A glutamate on one strand of the target, an Xcc1710-like domain-containing protein from Pseudomonadota, is the landmark of this site: it takes hydrogen bonds from the 74-residue starting minibinder, whose first helix lies across a mostly nonpolar patch nearby. All structures and outcomes here are computed predictions, and real binding may differ.

Target sequence: MKLQPDKSDVQSISGHGPGWVGVGSEKITKSVILSSRGERIDWPSRTFEDLNADHFARLAEVDAEVVIFGSGSRIRFPQAAWLRPLIARRIGIETMDTAAACRTYNILAHEGRNVAVALLIEQPA

Starting binder, and the first current lead: SALERLRRIGRQFVEQARVEKELNGEVDEDDDGRVTAAEFKDFFREHFAKSYVLREMGVDFEAALEFLNREFFQ

Modelled complex:
Amino acid sequence: MKLQPDKSDVQSISGHGPGWVGVGSEKITKSVILSSRGERIDWPSRTFEDLNADHFARLAEVDAEVVIFGSGSRIRFPQAAWLRPLIARRIGIETMDTAAACRTYNILAHEGRNVAVALLIEQPA
Amino acid sequence: SALERLRRIGRQFVEQARVEKELNGEVDEDDDGRVTAAEFKDFFREHFAKSYVLREMGVDFEAALEFLNREFFQ
């Protein structure tokens, strides 16, 4: 009997809901960057309005070829000027709501892509 | 709608193409940093091939490009 390939060991998102994202058995309630290479980096922002160029410059430092940006409860695009460090390093970035970002990250990570996801996790009012 | 979503995504690509042009063209003194339709096409082709979102939307490259050209360059 053969077990599934080692790709099933890649860092994956186990669940998500309002105000949280799951990794393994852990429930994460603060915005976070996750990568298929196993990185987990605090990404301090409580709301979309807190985001600025420094947040996206930090993303450009992550070891990834593609970044998925989960913008919270709905799709909201970052200012293009904030993306200069990503563009300079030829890192692709795709914007979607956080729930979609979780699902998309899992798909790409499972495919063996060098991918990171930046998850804006906003607390319910 | 799918077209409204494509327009919003396309706007982002146009702005990113402008940023890339600024980063690449130190001697780009002749224009104001705006991209041409041809420059956008090159940028868009590269990113279309890599985009999960655009692939999931099921849009054809040529159809998407035609739509975005009319939205932003005509």
């Amino acid at each position: 009997m053969k077990l599934q390939p080692d790709k099933s060991d890649v860092q994956s998102i186990s669940g998500h809901g309002p105000g949280w994202v799951g990794v393994g058995s852990e429930k994460i309630t603060k915005s976070v960057i996750l990568s298929s290479r196993g990185e987990r980096i605090d990404w301090p922002s409580r709301t979309f309005e807190d985001l600025n160029a420094d947040h996206f410059a930090r993303l450009a430092e992550v070891d990834a070829e593609v970044v998925i940006f989960g913008s919270g409860s709905r799709i909201r695009f970052p200012q293009a000027a904030w993306l200069r460090p990503l563009i300079a390093r030829r890192i692709g970035i795709e914007t979607m709501d956080t729930a979609a970002a979780c699902r998309t990250y899992n798909i790409l990570a499972h495919e063996g892509r060098n991918v990171a996801v930046a998850l804006l996790i906003e607390q319910p009012a | 709608s799918a077209l409204e979503r494509l327009r919003r995504i396309g706007r982002q690509f146009v702005e990113q193409a402008r940023v890339e042009k600024e980063l690449n063209g130190e001697v780009d003194e002749d224009d104001d940093g705006r991209v041409t339709a041809a420059e956008f096409k090159d940028f868009f082709r590269e990113h279309f091939a890599k985009s999960y979102v655009l692939r999931e939307m099921g849009v054809d490259f040529e159809a998407a490009l035609e739509f975005l050209n009319r939205e932003f360059f005509q």

### Trial 1: Q12V and E22R

In predicted binding, Q12V with E22R is a large step backward. In binder helix 1, Gln12 originally rests on target Phe77, and Glu22 forms a salt bridge with target Arg84. The mutant cannot be placed reliably. Facing Arg84 with another positive charge is a plausible cause, but neither mutation is tested alone.

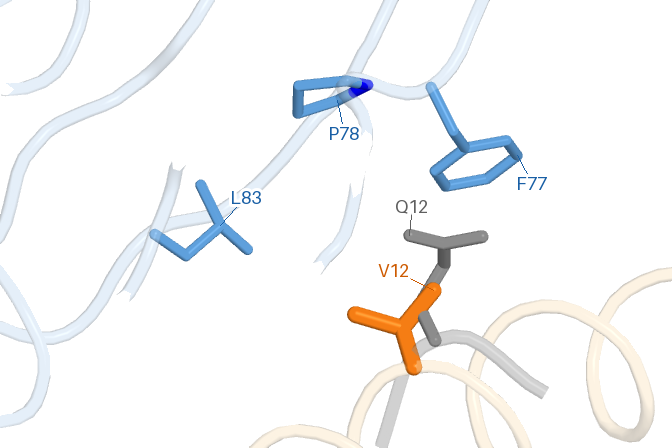
Q12V beside target Phe77, Pro78 and Leu83, with the old side chain gray, the new one orange and target residues blue. Here and below, any dashes link polar atoms that lie close in one sampled model; some don't hold up in repeat predictions, and the text doesn't count them.

### Trial 2: Q16F and E46N

Q16F plus E46N is predicted to yield a much looser binder. In helix 1, Phe16 keeps the glutamine's contacts with target Leu83 and Ile87 and adds Ile93, while Asn46 in helix 2 loses the salt bridge to target Arg90. Elsewhere the binder gains contacts with target Glu94 and Arg113 but loses packing on Ala80, Arg84 and Ile107, so the bulky ring may be disturbing the fit.

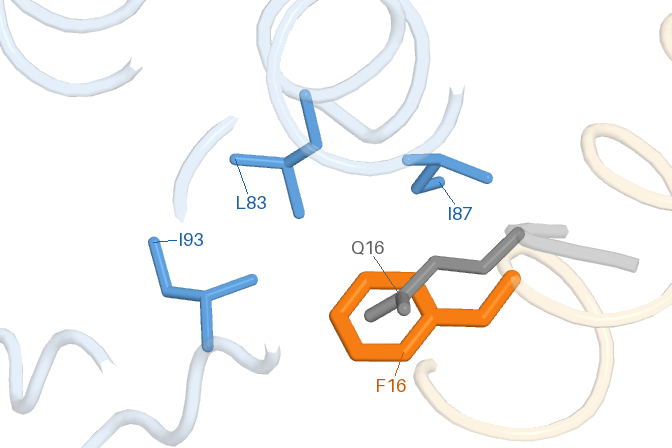
Q16F with target Leu83, Ile87 and Ile93.

### Trial 3: E46D

The computed effect of E46D on binding is neutral. Aspartate keeps the charge but is one carbon shorter, and the salt bridge to target Arg90 disappears. That bridge seems dispensable, which points suspicion toward Q16F in the previous trial.

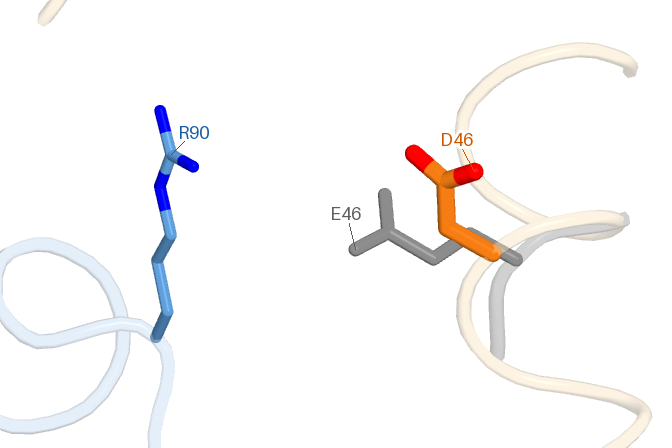
E46D with target Arg90.

### Trial 4: Q16W and S51A

When Q16W and S51A enter the current lead, predicted binding declines sharply. Binder Trp16 keeps target Ile87 but trades Leu83 for Ile93, and the pose shifts. In the loop before binder helix 3, Ser51's hydrogen bond to target Glu94 gives way to a backbone bond from alanine. Either change could be responsible, though an aromatic at position 16 again accompanies a large loss.

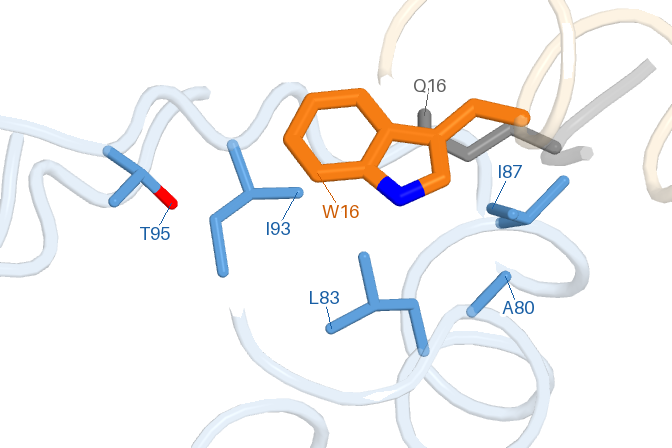
Q16W among target Ala80, Leu83, Ile87, Ile93 and Thr95.

### Trial 5: E20R

In modelled binding, E20R is an improvement, and it joins the current lead. Both side chains lie against target Ile87 from helix 1. Arginine's longer stem may suit that nonpolar surface, but it also brings a like charge near target Arg90, so the contacts leave the gain largely unexplained.

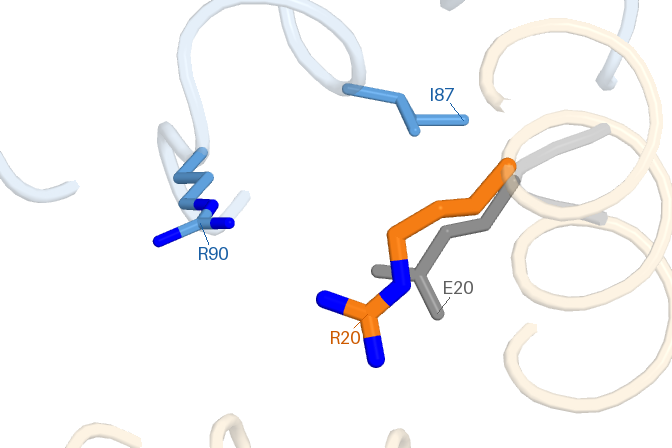
E20R with target Ile87 and Arg90.

### Trial 6: V53S

V53S yields a binder predicted to match the current lead, which keeps valine. This helix 3 position retains its backbone hydrogen bond to target Glu94, while a further hydrogen bond replaces valine's packing there. It looks like an even trade.

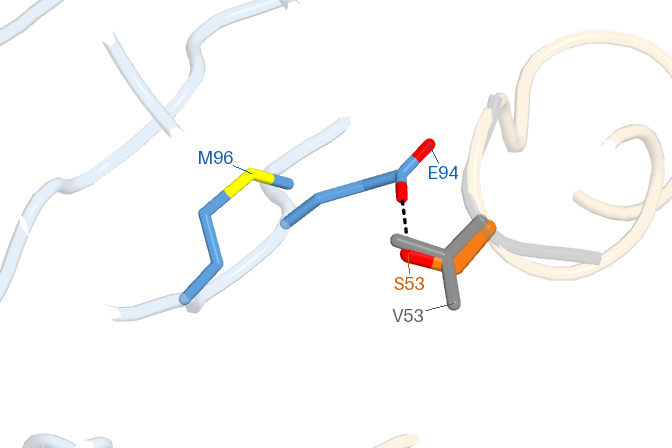
V53S with target Glu94 and Met96.

### Trial 7: R55A

The expected effect of R55A on binding is detrimental. Arg55, in binder helix 3, pairs with target Glu111 while sitting near target Arg113; alanine makes no lasting contact. The salt bridge apparently outweighs the nearby repulsion.

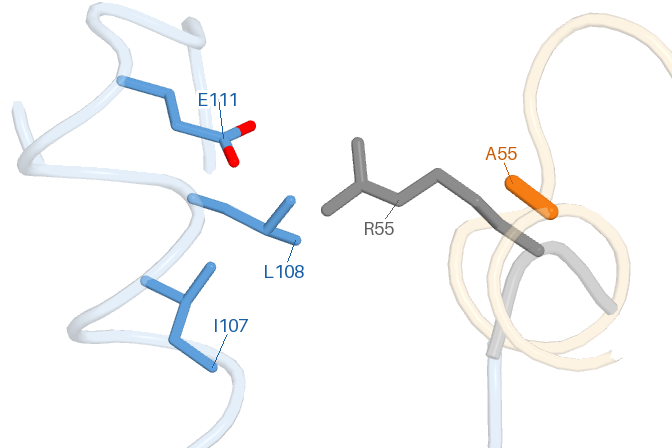
R55A with target Ile107, Leu108 and Glu111.

### Trial 8: Q12H and E46K

With Q12H and E46K introduced, predicted binding declines. Binder His12 extends its contacts from target Phe77 to Pro78 and Ala80, while Lys46 gives up the glutamate's faint contact with target Arg90. Some packing appears elsewhere, but binder Gln16 leaves target Ile87, binder Tyr52 leaves target Ile107, and binder Lys50 loses its bond to the target backbone. The new contacts seem not to repay those losses.

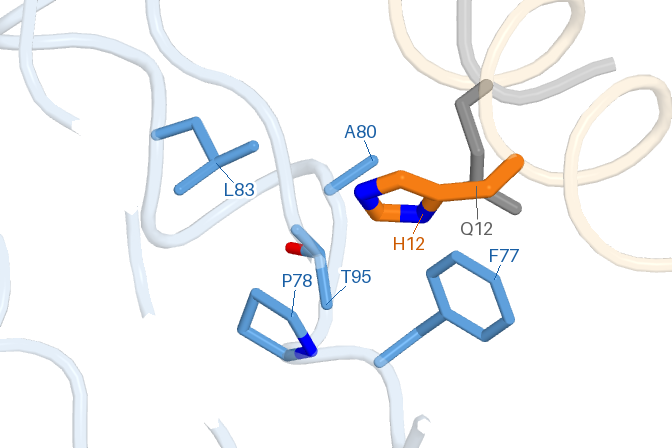
Q12H among target Phe77, Pro78, Ala80, Leu83 and Thr95.

### Trial 9: Y52F

Y52F is neither a gain nor a loss in predicted binding, and tyrosine stays. From helix 3, either ring sits against target Thr104, Ile107 and Leu108, with the backbone bond to Glu94 intact. The hydroxyl appears to add little.

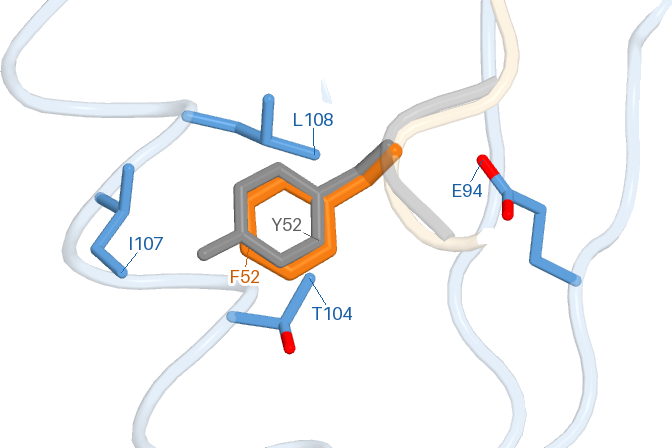
Y52F with target Glu94, Thr104, Ile107 and Leu108.

### Trial 10: L23E and H47W

L23E with H47W gives a far looser binder in the prediction. Leu23, in binder helix 1, covers target Arg84, Ile87 and Ala88; glutamate keeps only Arg84, adding a salt bridge to it. In helix 2, position 47 goes from grazing target Gly92 to grazing Ile93. Lost hydrophobic packing is a reasonable explanation, although tryptophan's bulk may contribute.

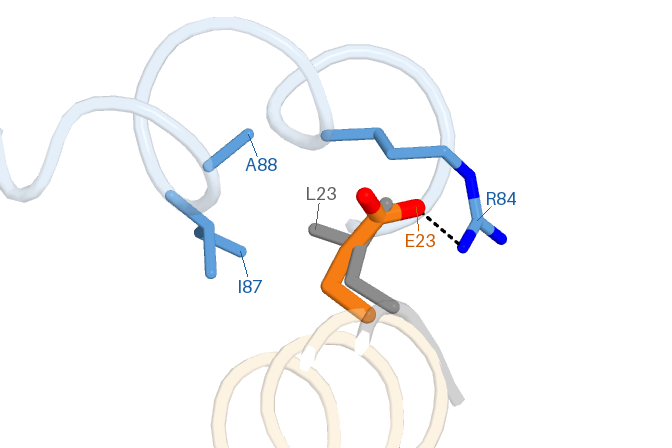
L23E with target Arg84, Ile87 and Ala88.

### Trial 11: S51D

The modelled effect of S51D on binding is unfavorable. The loop serine's hydrogen bond to target Glu94 is lost, and aspartate finds no stable partner, probably because the two carboxylates repel. Its binder neighbors suffer too: Lys50 releases the backbone of target Arg90, and Tyr52 loses target Leu108.

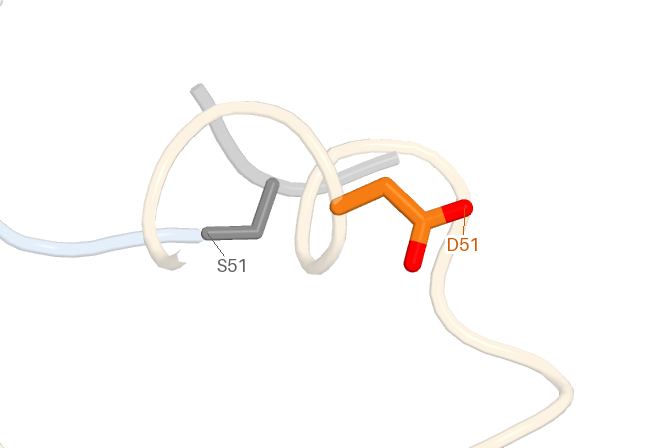
S51D, with the old binder overlaid on the new pose.

### Trial 12: F13L

When F13L is introduced, predicted binding improves, and the mutation is carried forward. Neither side chain at this helix 1 position touches the target consistently, so contacts do not explain the result. Leucine might help the binder's own helices settle together.

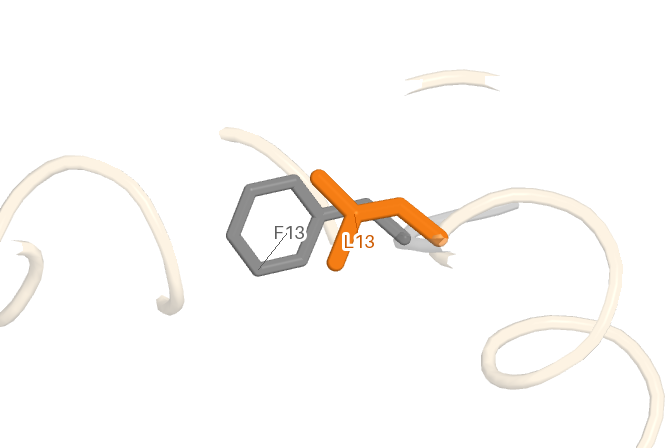
F13L, with no target residue near enough to draw.

### Trial 13: R8K and V19I

In computed binding, R8K with V19I is level with the current lead, and neither is kept. Both helix 1 swaps preserve their packing, position 8 on target Phe77 and position 19 on target Ala80, Arg84 and Ile87. Added contacts from binder Gln12 and Glu15 to target Pro78 and Ala80, respectively, bring no net benefit.

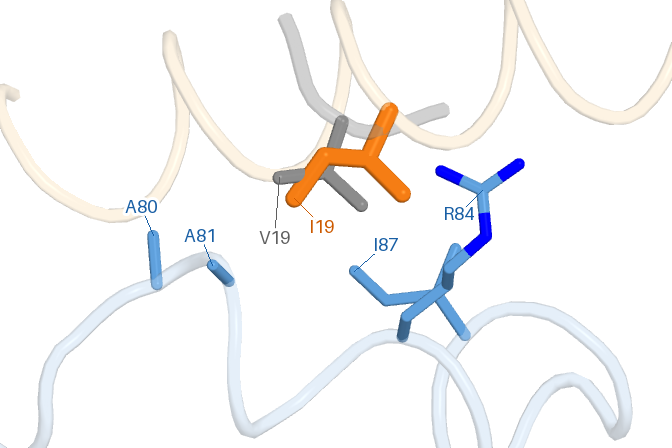
V19I with target Ala80, Ala81, Arg84 and Ile87.

### Trial 14: V19D and R55N

V19D plus R55N is expected to yield a much weaker binder. No dependable pose emerges. Aspartate puts a charge where binder Val19 met target Ala80, Arg84 and Ile87, and asparagine cannot reproduce the salt bridge to target Glu111. Both may hurt.

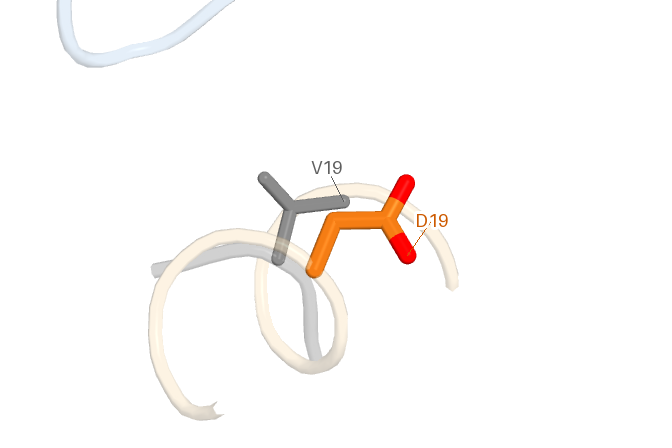
V19D, with the old binder superimposed on the new pose.

### Trial 15: K50L

The predicted effect of K50L on binding is strongly detrimental. Lys50, at the end of binder helix 2, hydrogen-bonds to the backbone of target Arg90; leucine's side chain cannot, and merely brushes target Glu94. Despite new contacts elsewhere, binder Ser51, Tyr52 and Val53 all lose their hydrogen bonds to Glu94. Lysine probably holds this whole segment in register.

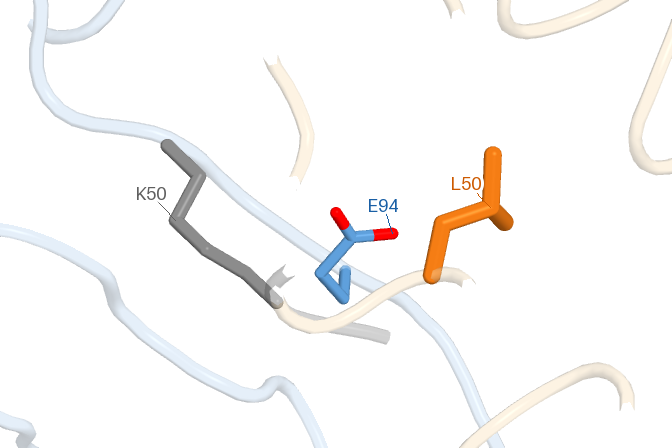
K50L near target Glu94, with the old binder overlaid on the new pose.

### Trial 16: V19A and R20P

With V19A and R20P in place, modelled binding falls steeply, and the binder's placement becomes uncertain. Both original residues lean on target Ile87. Alanine offers less nonpolar surface, and proline likely distorts helix 1 by removing a backbone hydrogen bond, but their shares cannot be separated.

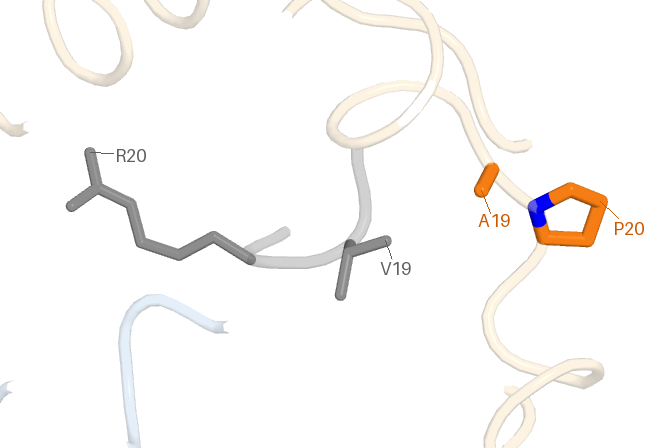
V19A and R20P, with the old binder superimposed on the new pose.

### Trial 17: V35P and E39Q

In predicted binding, V35P with E39Q is a step forward, and both are kept. Neither position, 35 in a loop or 39 in helix 2, holds a target contact before or after. However, binder Arg20 gains a hydrogen bond to the backbone of target Ile87, and binder Glu46 settles against target Arg90. The effect seems indirect, perhaps through a stiffer loop or altered charge.

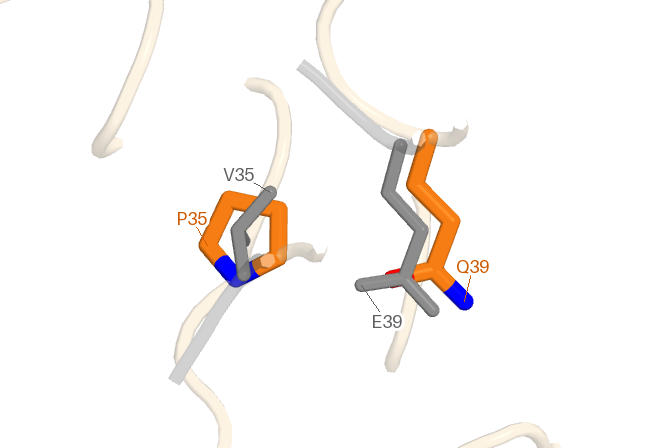
V35P and E39Q, with no target residue near enough to draw.

The best design overall carries F13L, E20R, V35P and E39Q, and is predicted to bind far better than the start.

Its sequence: SALERLRRIGRQLVEQARVRKELNGEVDEDDDGRPTAAQFKDFFREHFAKSYVLREMGVDFEAALEFLNREFFQ

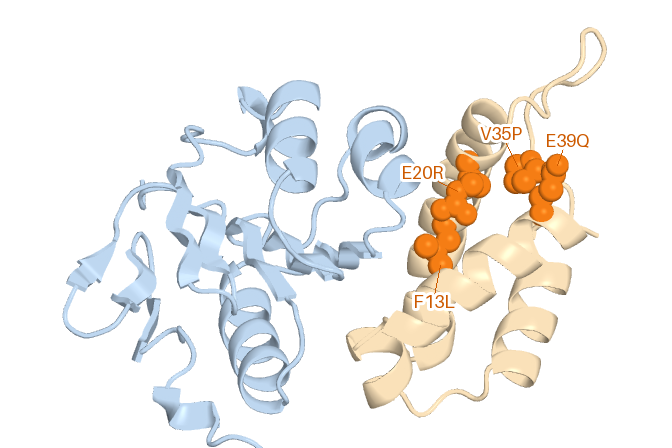
The final complex, with the target pale blue, the binder pale orange and side chains that differ from the start as orange spheres.

So what does this target want? Along binder helix 1, the predictions favor aliphatic side chains over target Ala80, Arg84, Ile87 and Ala88: valine or isoleucine at 19 and leucine at 23, with arginine preferred to glutamate at 20. Around them, the best design keeps Gln12 on target Phe77, Gln16 on target Leu83 and Ile87, and Glu22 paired with target Arg84.

They also favor an intact hydrogen-bond network around target Glu94. On the binder, that means Lys50 reaching the target backbone, serine at 51, tyrosine or phenylalanine at 52, valine or serine at 53, and Arg55 paired with target Glu111. The salt bridge from binder position 46 looks optional, whereas positions away from the interface deserve attention.

The predictions argue against leucine at 50, aspartate at 51 and alanine at 55. With less certainty, because these mutations come in pairs, they also disfavor aromatics at 16, acids at 19 or 23, a positive charge at 22 and proline within helix 1.